# Shaping a nanobody against ribonuclease VapC

The target was bacterial ribonuclease VapC: MNKRILVDTSIWVEYFNRPESEYAQRLAEFLEMEAVCVTGIILAELLQGAKTDAEFELLRKNLKVLPLLKESEKTWEKVGKLSFELQRKGTVIPLTDCLIAVLAQENNCQVFTLHNHFTHVPQLEII

The starting nanobody, numbered sequentially along its chain, was: QVQLQESGGGLVQPGGSLRLSCAASGTDVSLFRMGWYRQAPGKERELVASIVLGSNTKYAESVEGRFTISRDNVKNTLYLQMNSLKPEDTAMYYCRDYFRGSWGQGTQVTVSS

Predicted complex (target, then binder):
């Protein structure tokens, strides 16, 4: 049983800019396994970083072949709740990262990221 | 089914040039990373060049400055332009689609006087 892997922007940047890195090589393996998914916010973050129209279109084409995890109204409520509960414990995580975490939880995904702050999210598998 | 068909190999004198082609079907050469590998007799396959997006290229040190990887998204074809060829470039050359992990059948390049 193969779990899907939600890859955040930090890893995608490694993949494009440092192909020799361990992180880029691991992402390449996950892509070959057809295990990788994306979210709307990750798509937007990557697209806004494109430097030319040609780069934008290639990036858009590449990301469109991956499964997109969609938010529901319940997703947004869970994001608000997660952020609220973490703040009460003294942890502030960007709202967009809370969204990524909730979408990973809803879809039983592992999260592949360079950011340590995801470790504060309960019941989240980080790789 | 992904199919990768290499062509353009042959016998060439030292200092010569060849252009290898890899025609793809069942995959899109613009998706993620594509690459060229080579394997000399009795040796392991080694990376020669790879490309992701339009301009993110990587080359083996032994070929940098002499070889150029490119792709034609309309023809769905990956290319390797090989200039200033040396006898040590003699090998079977393979195209790889990293997105699906597929390999072509190979095309032989032989550089000898």

All structures and effects described here were computed, and none was measured by experiment.

## CDR2 and its CDR3 neighbors

Carrying G54→D in CDR2, the nanobody was predicted to be a stronger binder than the starting design. Glycine had only grazed target L58, whereas aspartate packed against it, and binder R33 gained a hydrogen bond from its backbone to target Y15. Filling space beside the leucine may have helped seat the loops. This variant became the current lead.

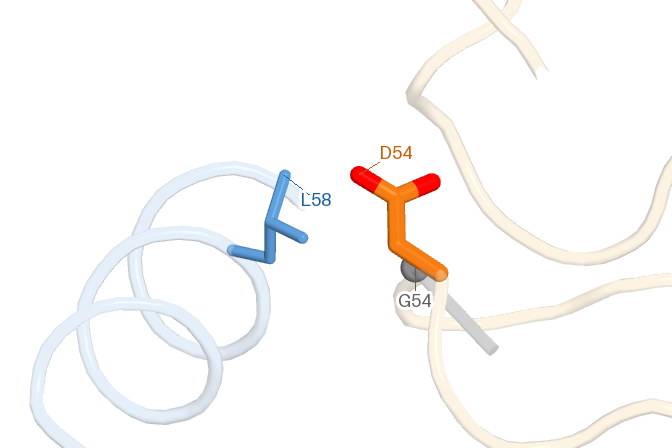
G54→D beside target L58, with the old side chain in gray, the new one in orange and target residues in blue. These views use one predicted model apiece and draw its polar contacts as dashes; the text follows the consensus of the predictions, so the two can differ.

The variant V52→L + F99→M was computed to bind much more weakly than the current lead. Binder V52 had rested on target F16, and binder F99 on target L31 and V65. Both replacements were hydrophobic but differently shaped, and no reliable pose emerged. Neither could be blamed individually.

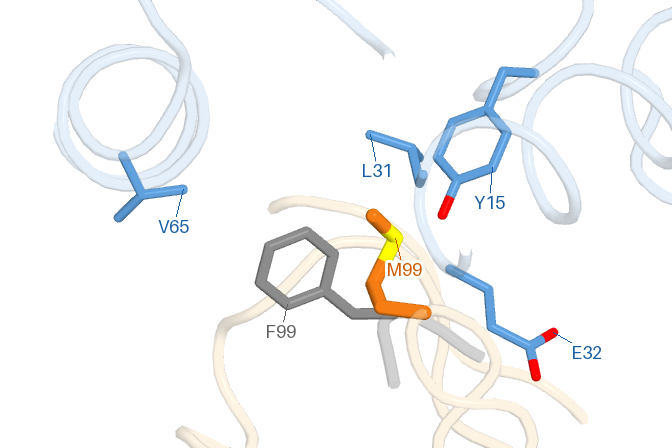
F99→M laid onto the earlier pose, with target Y15, L31, E32 and V65.

When R96→G was made in CDR3, the binder was expected to bind far worse. The arginine had only brushed target E32 in the current lead, so that contact hardly explained why the complex could no longer be modelled with confidence. Glycine may have loosened the base of the loop or removed a useful positive charge.

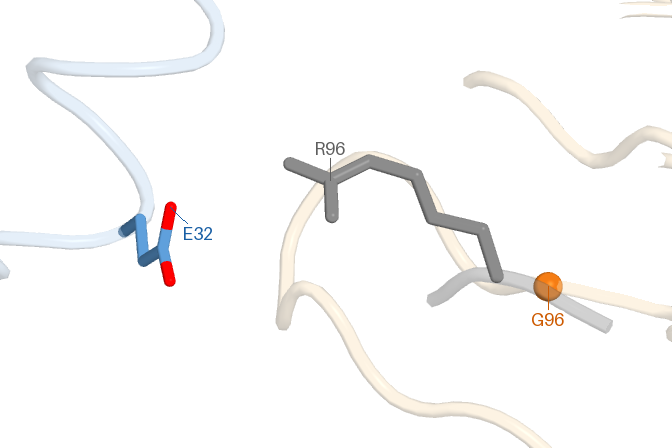
R96→G near target E32.

## The hydrophobic center

L31→V in the binder's CDR1 weakened predicted binding. Leucine had packed against target K61, N62 and V65, while valine kept the last two and lost K61. Shorter by one carbon, it apparently could not cover the same stretch of helix.

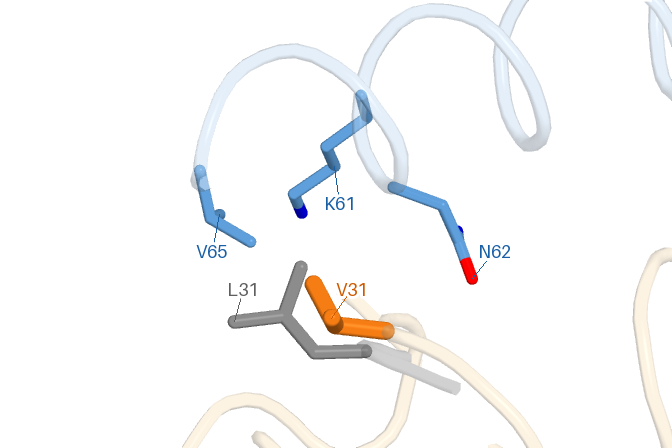
Binder L31→V with target K61, N62 and V65.

With F32→N, the modelled binder appeared to hold the target far less tightly. The phenylalanine had nestled among target W12, Y15, L31, N62, V65 and L66, with its backbone hydrogen-bonded to N62. The variant had no dependable pose, plausibly because a small polar amide is a poor substitute for a ring in such nonpolar surroundings.

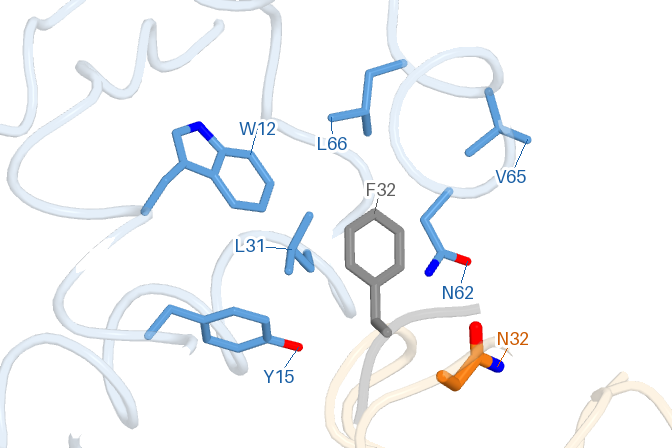
F32→N among target W12, Y15, L31, N62, V65 and L66.

For V52→R, the computed verdict was severe impairment. Binder V52 had offered a compact nonpolar surface to target F16, and with arginine the placement of the nanobody became uncertain. A long, charged side chain was probably difficult to accommodate there.

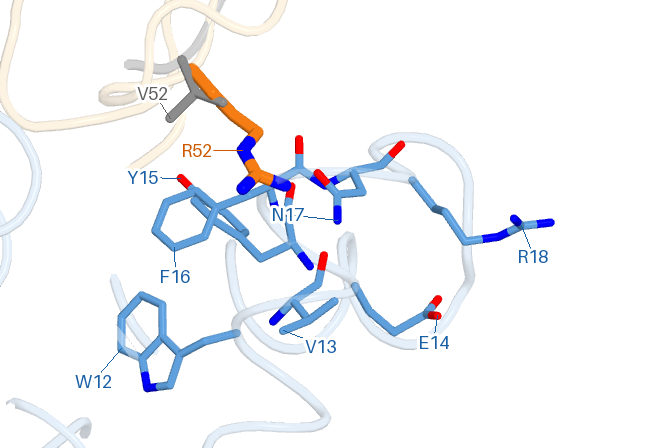
V52→R laid onto the earlier pose, with target W12 through R18.

Carrying F32→P + R96→V, the nanobody was predicted to be a far weaker binder than the current lead, and it lacked a credible pose. Proline removed the ring from the target's W12 and Y15 patch and constrained the backbone, while valine removed the charge near target E32. Either could have been responsible, since both positions had already proved sensitive alone.

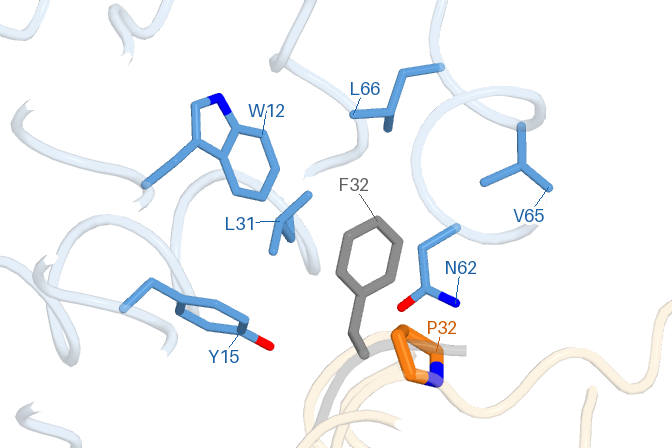
F32→P laid onto the earlier pose, with target W12, Y15, L31, N62, V65 and L66.

## Contacts around F16 and the K61 helix

The N56→D variant was computed to bind much more weakly, with no well-defined pose. Binder N56 had formed a hydrogen bond to the backbone of target F16. Aspartate is almost the same size but cannot donate a side-chain hydrogen bond, which may have broken that link. Its charge might also have been unwelcome near target E55.

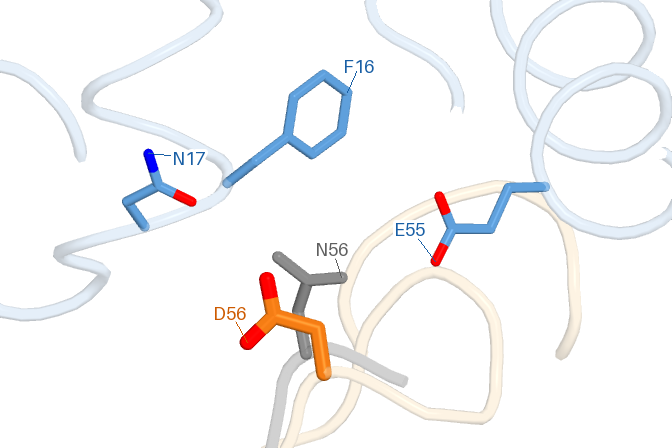
N56→D with target F16, N17 and E55.

When S50→V + L53→V was introduced, the binder was expected to bind far worse, and its position on the target was unresolved. Binder S50 had made no consistent contact, whereas L53 had bridged target F16, E55, L58 and L59. Shortening that bridge was a plausible cause, although valine at position 50 could also have disturbed CDR2.

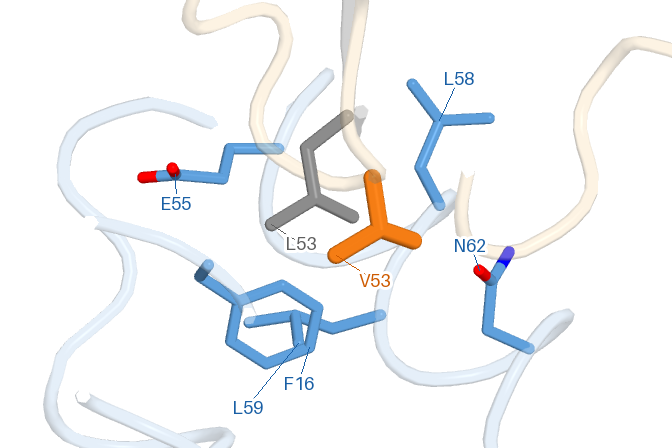
L53→V laid onto the earlier pose, with target F16, E55, L58, L59 and N62.

D28→A greatly weakened predicted binding. The binder's aspartate had formed a salt bridge with target K61, which a methyl group cannot do. No trustworthy pose remained, suggesting that this charge pair helped position CDR1.

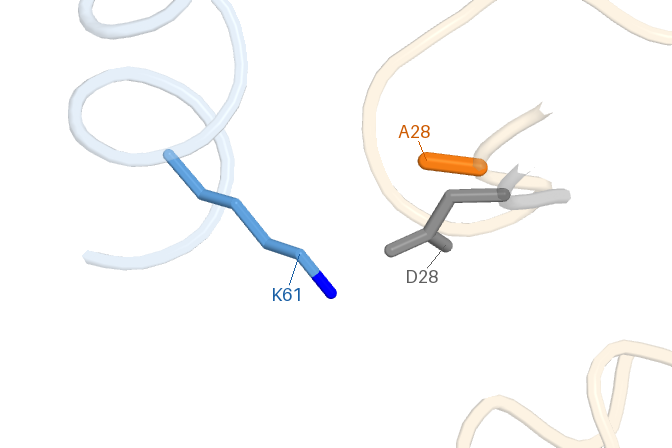
D28→A laid onto the earlier pose, with target K61.

With L53→G + R100→F, the modelled binder appeared to hold the target far less tightly and could not be placed reliably. Glycine removed the side chain lying across target F16, E55, L58 and L59, while phenylalanine removed the charge that had paired with target E34. The cost of each loss could not be separated.

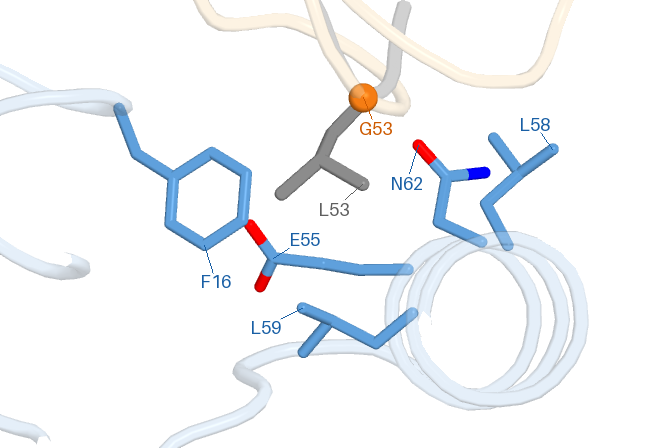
L53→G laid onto the earlier pose, with target F16, E55, L58, L59 and N62.

For binder L31→S, the computed verdict was impairment. Serine offered little of the nonpolar surface that leucine had laid against target K61, N62 and V65. Its pose was too uncertain to assign contacts, but the result agreed with the valine variant in suggesting a need for leucine's reach.

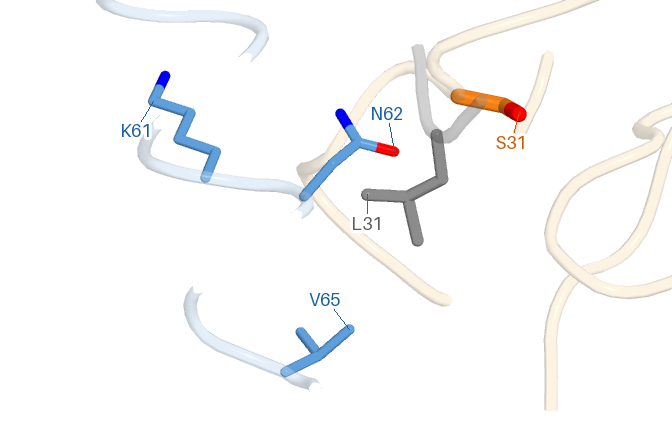
Binder L31→S with target K61, N62 and V65.

## Along the three binding loops

Carrying S30→T + R96→K, the nanobody was predicted to be a stronger binder than the current lead. Threonine kept serine's hydrogen bond to target K61 and its backbone bond to N62, and added packing against L58, while binder D54 lost its own L58 contact. Lysine, like arginine, stayed positive and only skimmed target E32. Threonine's extra methyl group offered a possible explanation, but neither substitution was tested alone. Both were carried forward in the new lead.

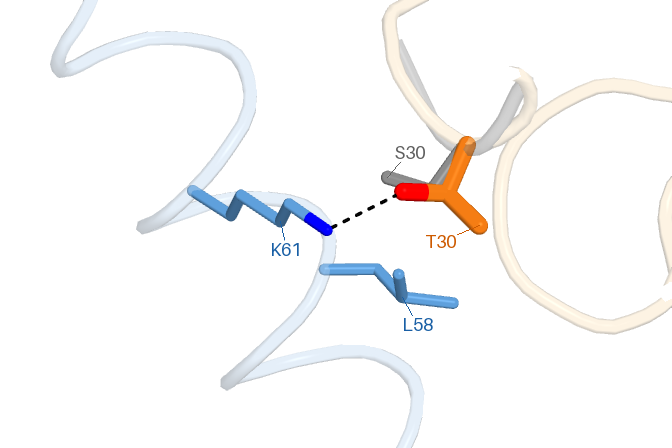
S30→T with target L58 and K61.

The M34→R variant was computed to bind much more weakly and gave no convincing pose. Binder M34 had no persistent target contact, so the interface did not explain the result. This position usually points into a nanobody's core, where a charge could unsettle the support for CDR1.

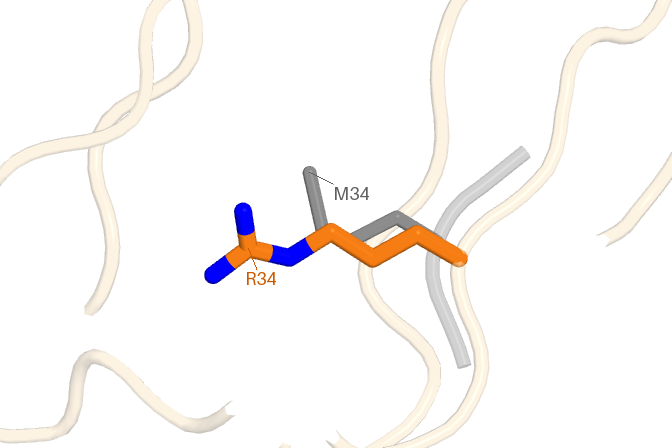
M34→R, with no target residue close enough to be drawn.

When Y98→G was made in CDR3, the binder was expected to bind far better. Tyrosine had lain only marginally against target A28 and E32, and glycine only marginally against Y15. Binder R33 lost a hydrogen bond to the backbone of target Y15, and binder F99 lost its packing on target L31. These contacts did not account for the gain, though removing a bulky ring may have relieved crowding or freed the loop. This variant became the current lead.

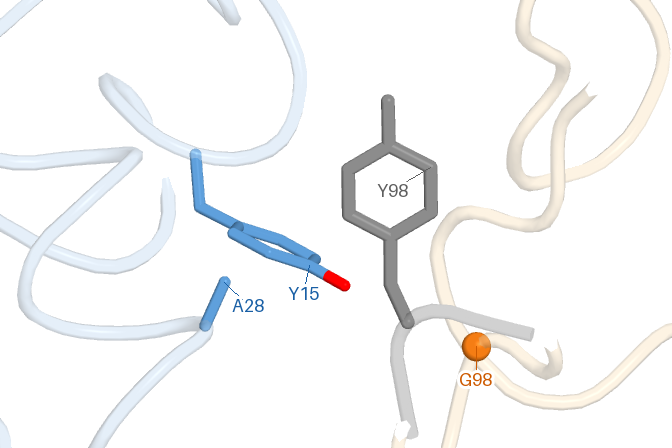
Y98→G with target Y15 and A28.

Binder L31→F greatly weakened predicted binding and shifted the pose. In place of leucine's contacts with target K61, N62 and V65, phenylalanine packed on W12, F16, N62 and L63 and made a backbone hydrogen bond to Y15. Binder D28 gained contacts with target N62, and R33 a salt bridge with target E32. However, binder T30 lost its hydrogen bonds to target K61 and N62, and F32 lost target W12. The larger ring seemed to have displaced CDR1 into a poorer arrangement despite the new contacts.

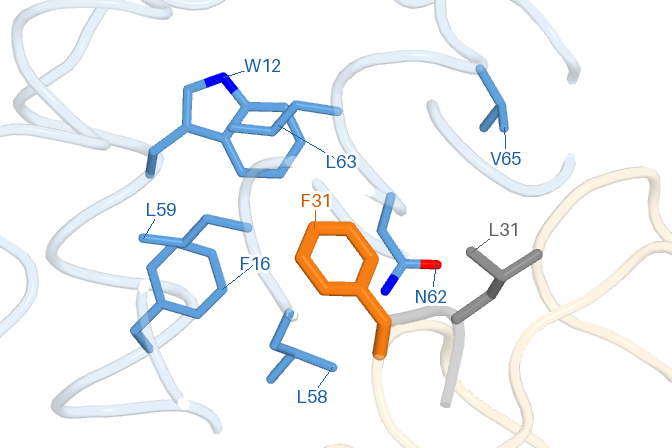
Binder L31→F with target W12, F16, L58, L59, N62, L63 and V65.

With V52→K + L53→G, the modelled binder appeared to hold the target far less tightly, and no reliable pose was found. Both original side chains had packed on target F16, with L53 also reaching E55, L58 and L59. Adding a charge at one position and emptying the other probably dismantled this nonpolar patch, though their shares in the loss were unknown.

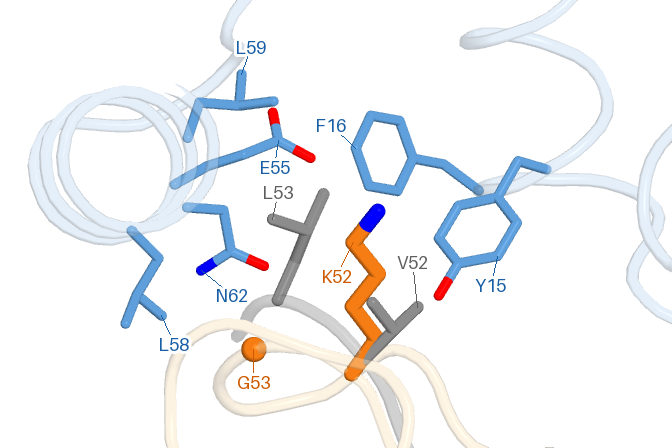
V52→K + L53→G laid onto the earlier pose, with target Y15, F16, E55, L58, L59 and N62.

## What VapC asks of a binder

The best design combined S30→T + G54→D + R96→K + Y98→G. It had a confidently modelled interface and was predicted to bind far better than the starting nanobody.

Its sequence was: QVQLQESGGGLVQPGGSLRLSCAASGTDVTLFRMGWYRQAPGKERELVASIVLDSNTKYAESVEGRFTISRDNVKNTLYLQMNSLKPEDTAMYYCKDGFRGSWGQGTQVTVSS

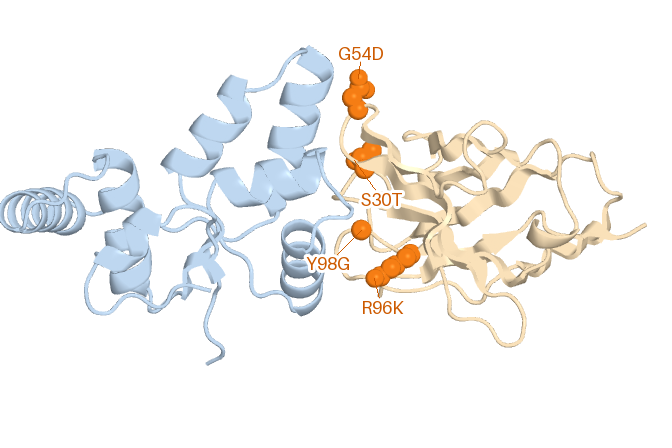
The final complex, with the target in pale blue, the binder in pale orange and side chains that differ from the start as orange spheres.

The predictions favored closely fitted nonpolar side chains against the target's helices. Binder F32 supplied an aromatic ring to the patch around target W12, Y15 and L31. At binder position 31, leucine against target K61, N62 and V65 outperformed both smaller and larger replacements. Binder V52 and L53 covered target F16, with L53 extending to L58 and L59, although position 53 was only ever changed alongside another.

Around this center, the models favored matched polar partners. These were an acid at binder position 28 for target K61, a hydroxyl at 30 for the same lysine, and an amide at 56 for the backbone of target F16. In the final model, binder R33 hydrogen-bonded to target Y15 and F16, while binder K96 and R100 formed salt bridges with target E32 and E34, respectively. Aspartate was preferred to glycine at binder position 54, and glycine to tyrosine at 98.

The predictions argued against shrinking the central hydrophobic side chains, enlarging binder L31, placing positive charges at binder positions 34 or 52 or a negative one at 56, and removing the charges at 28 or 96.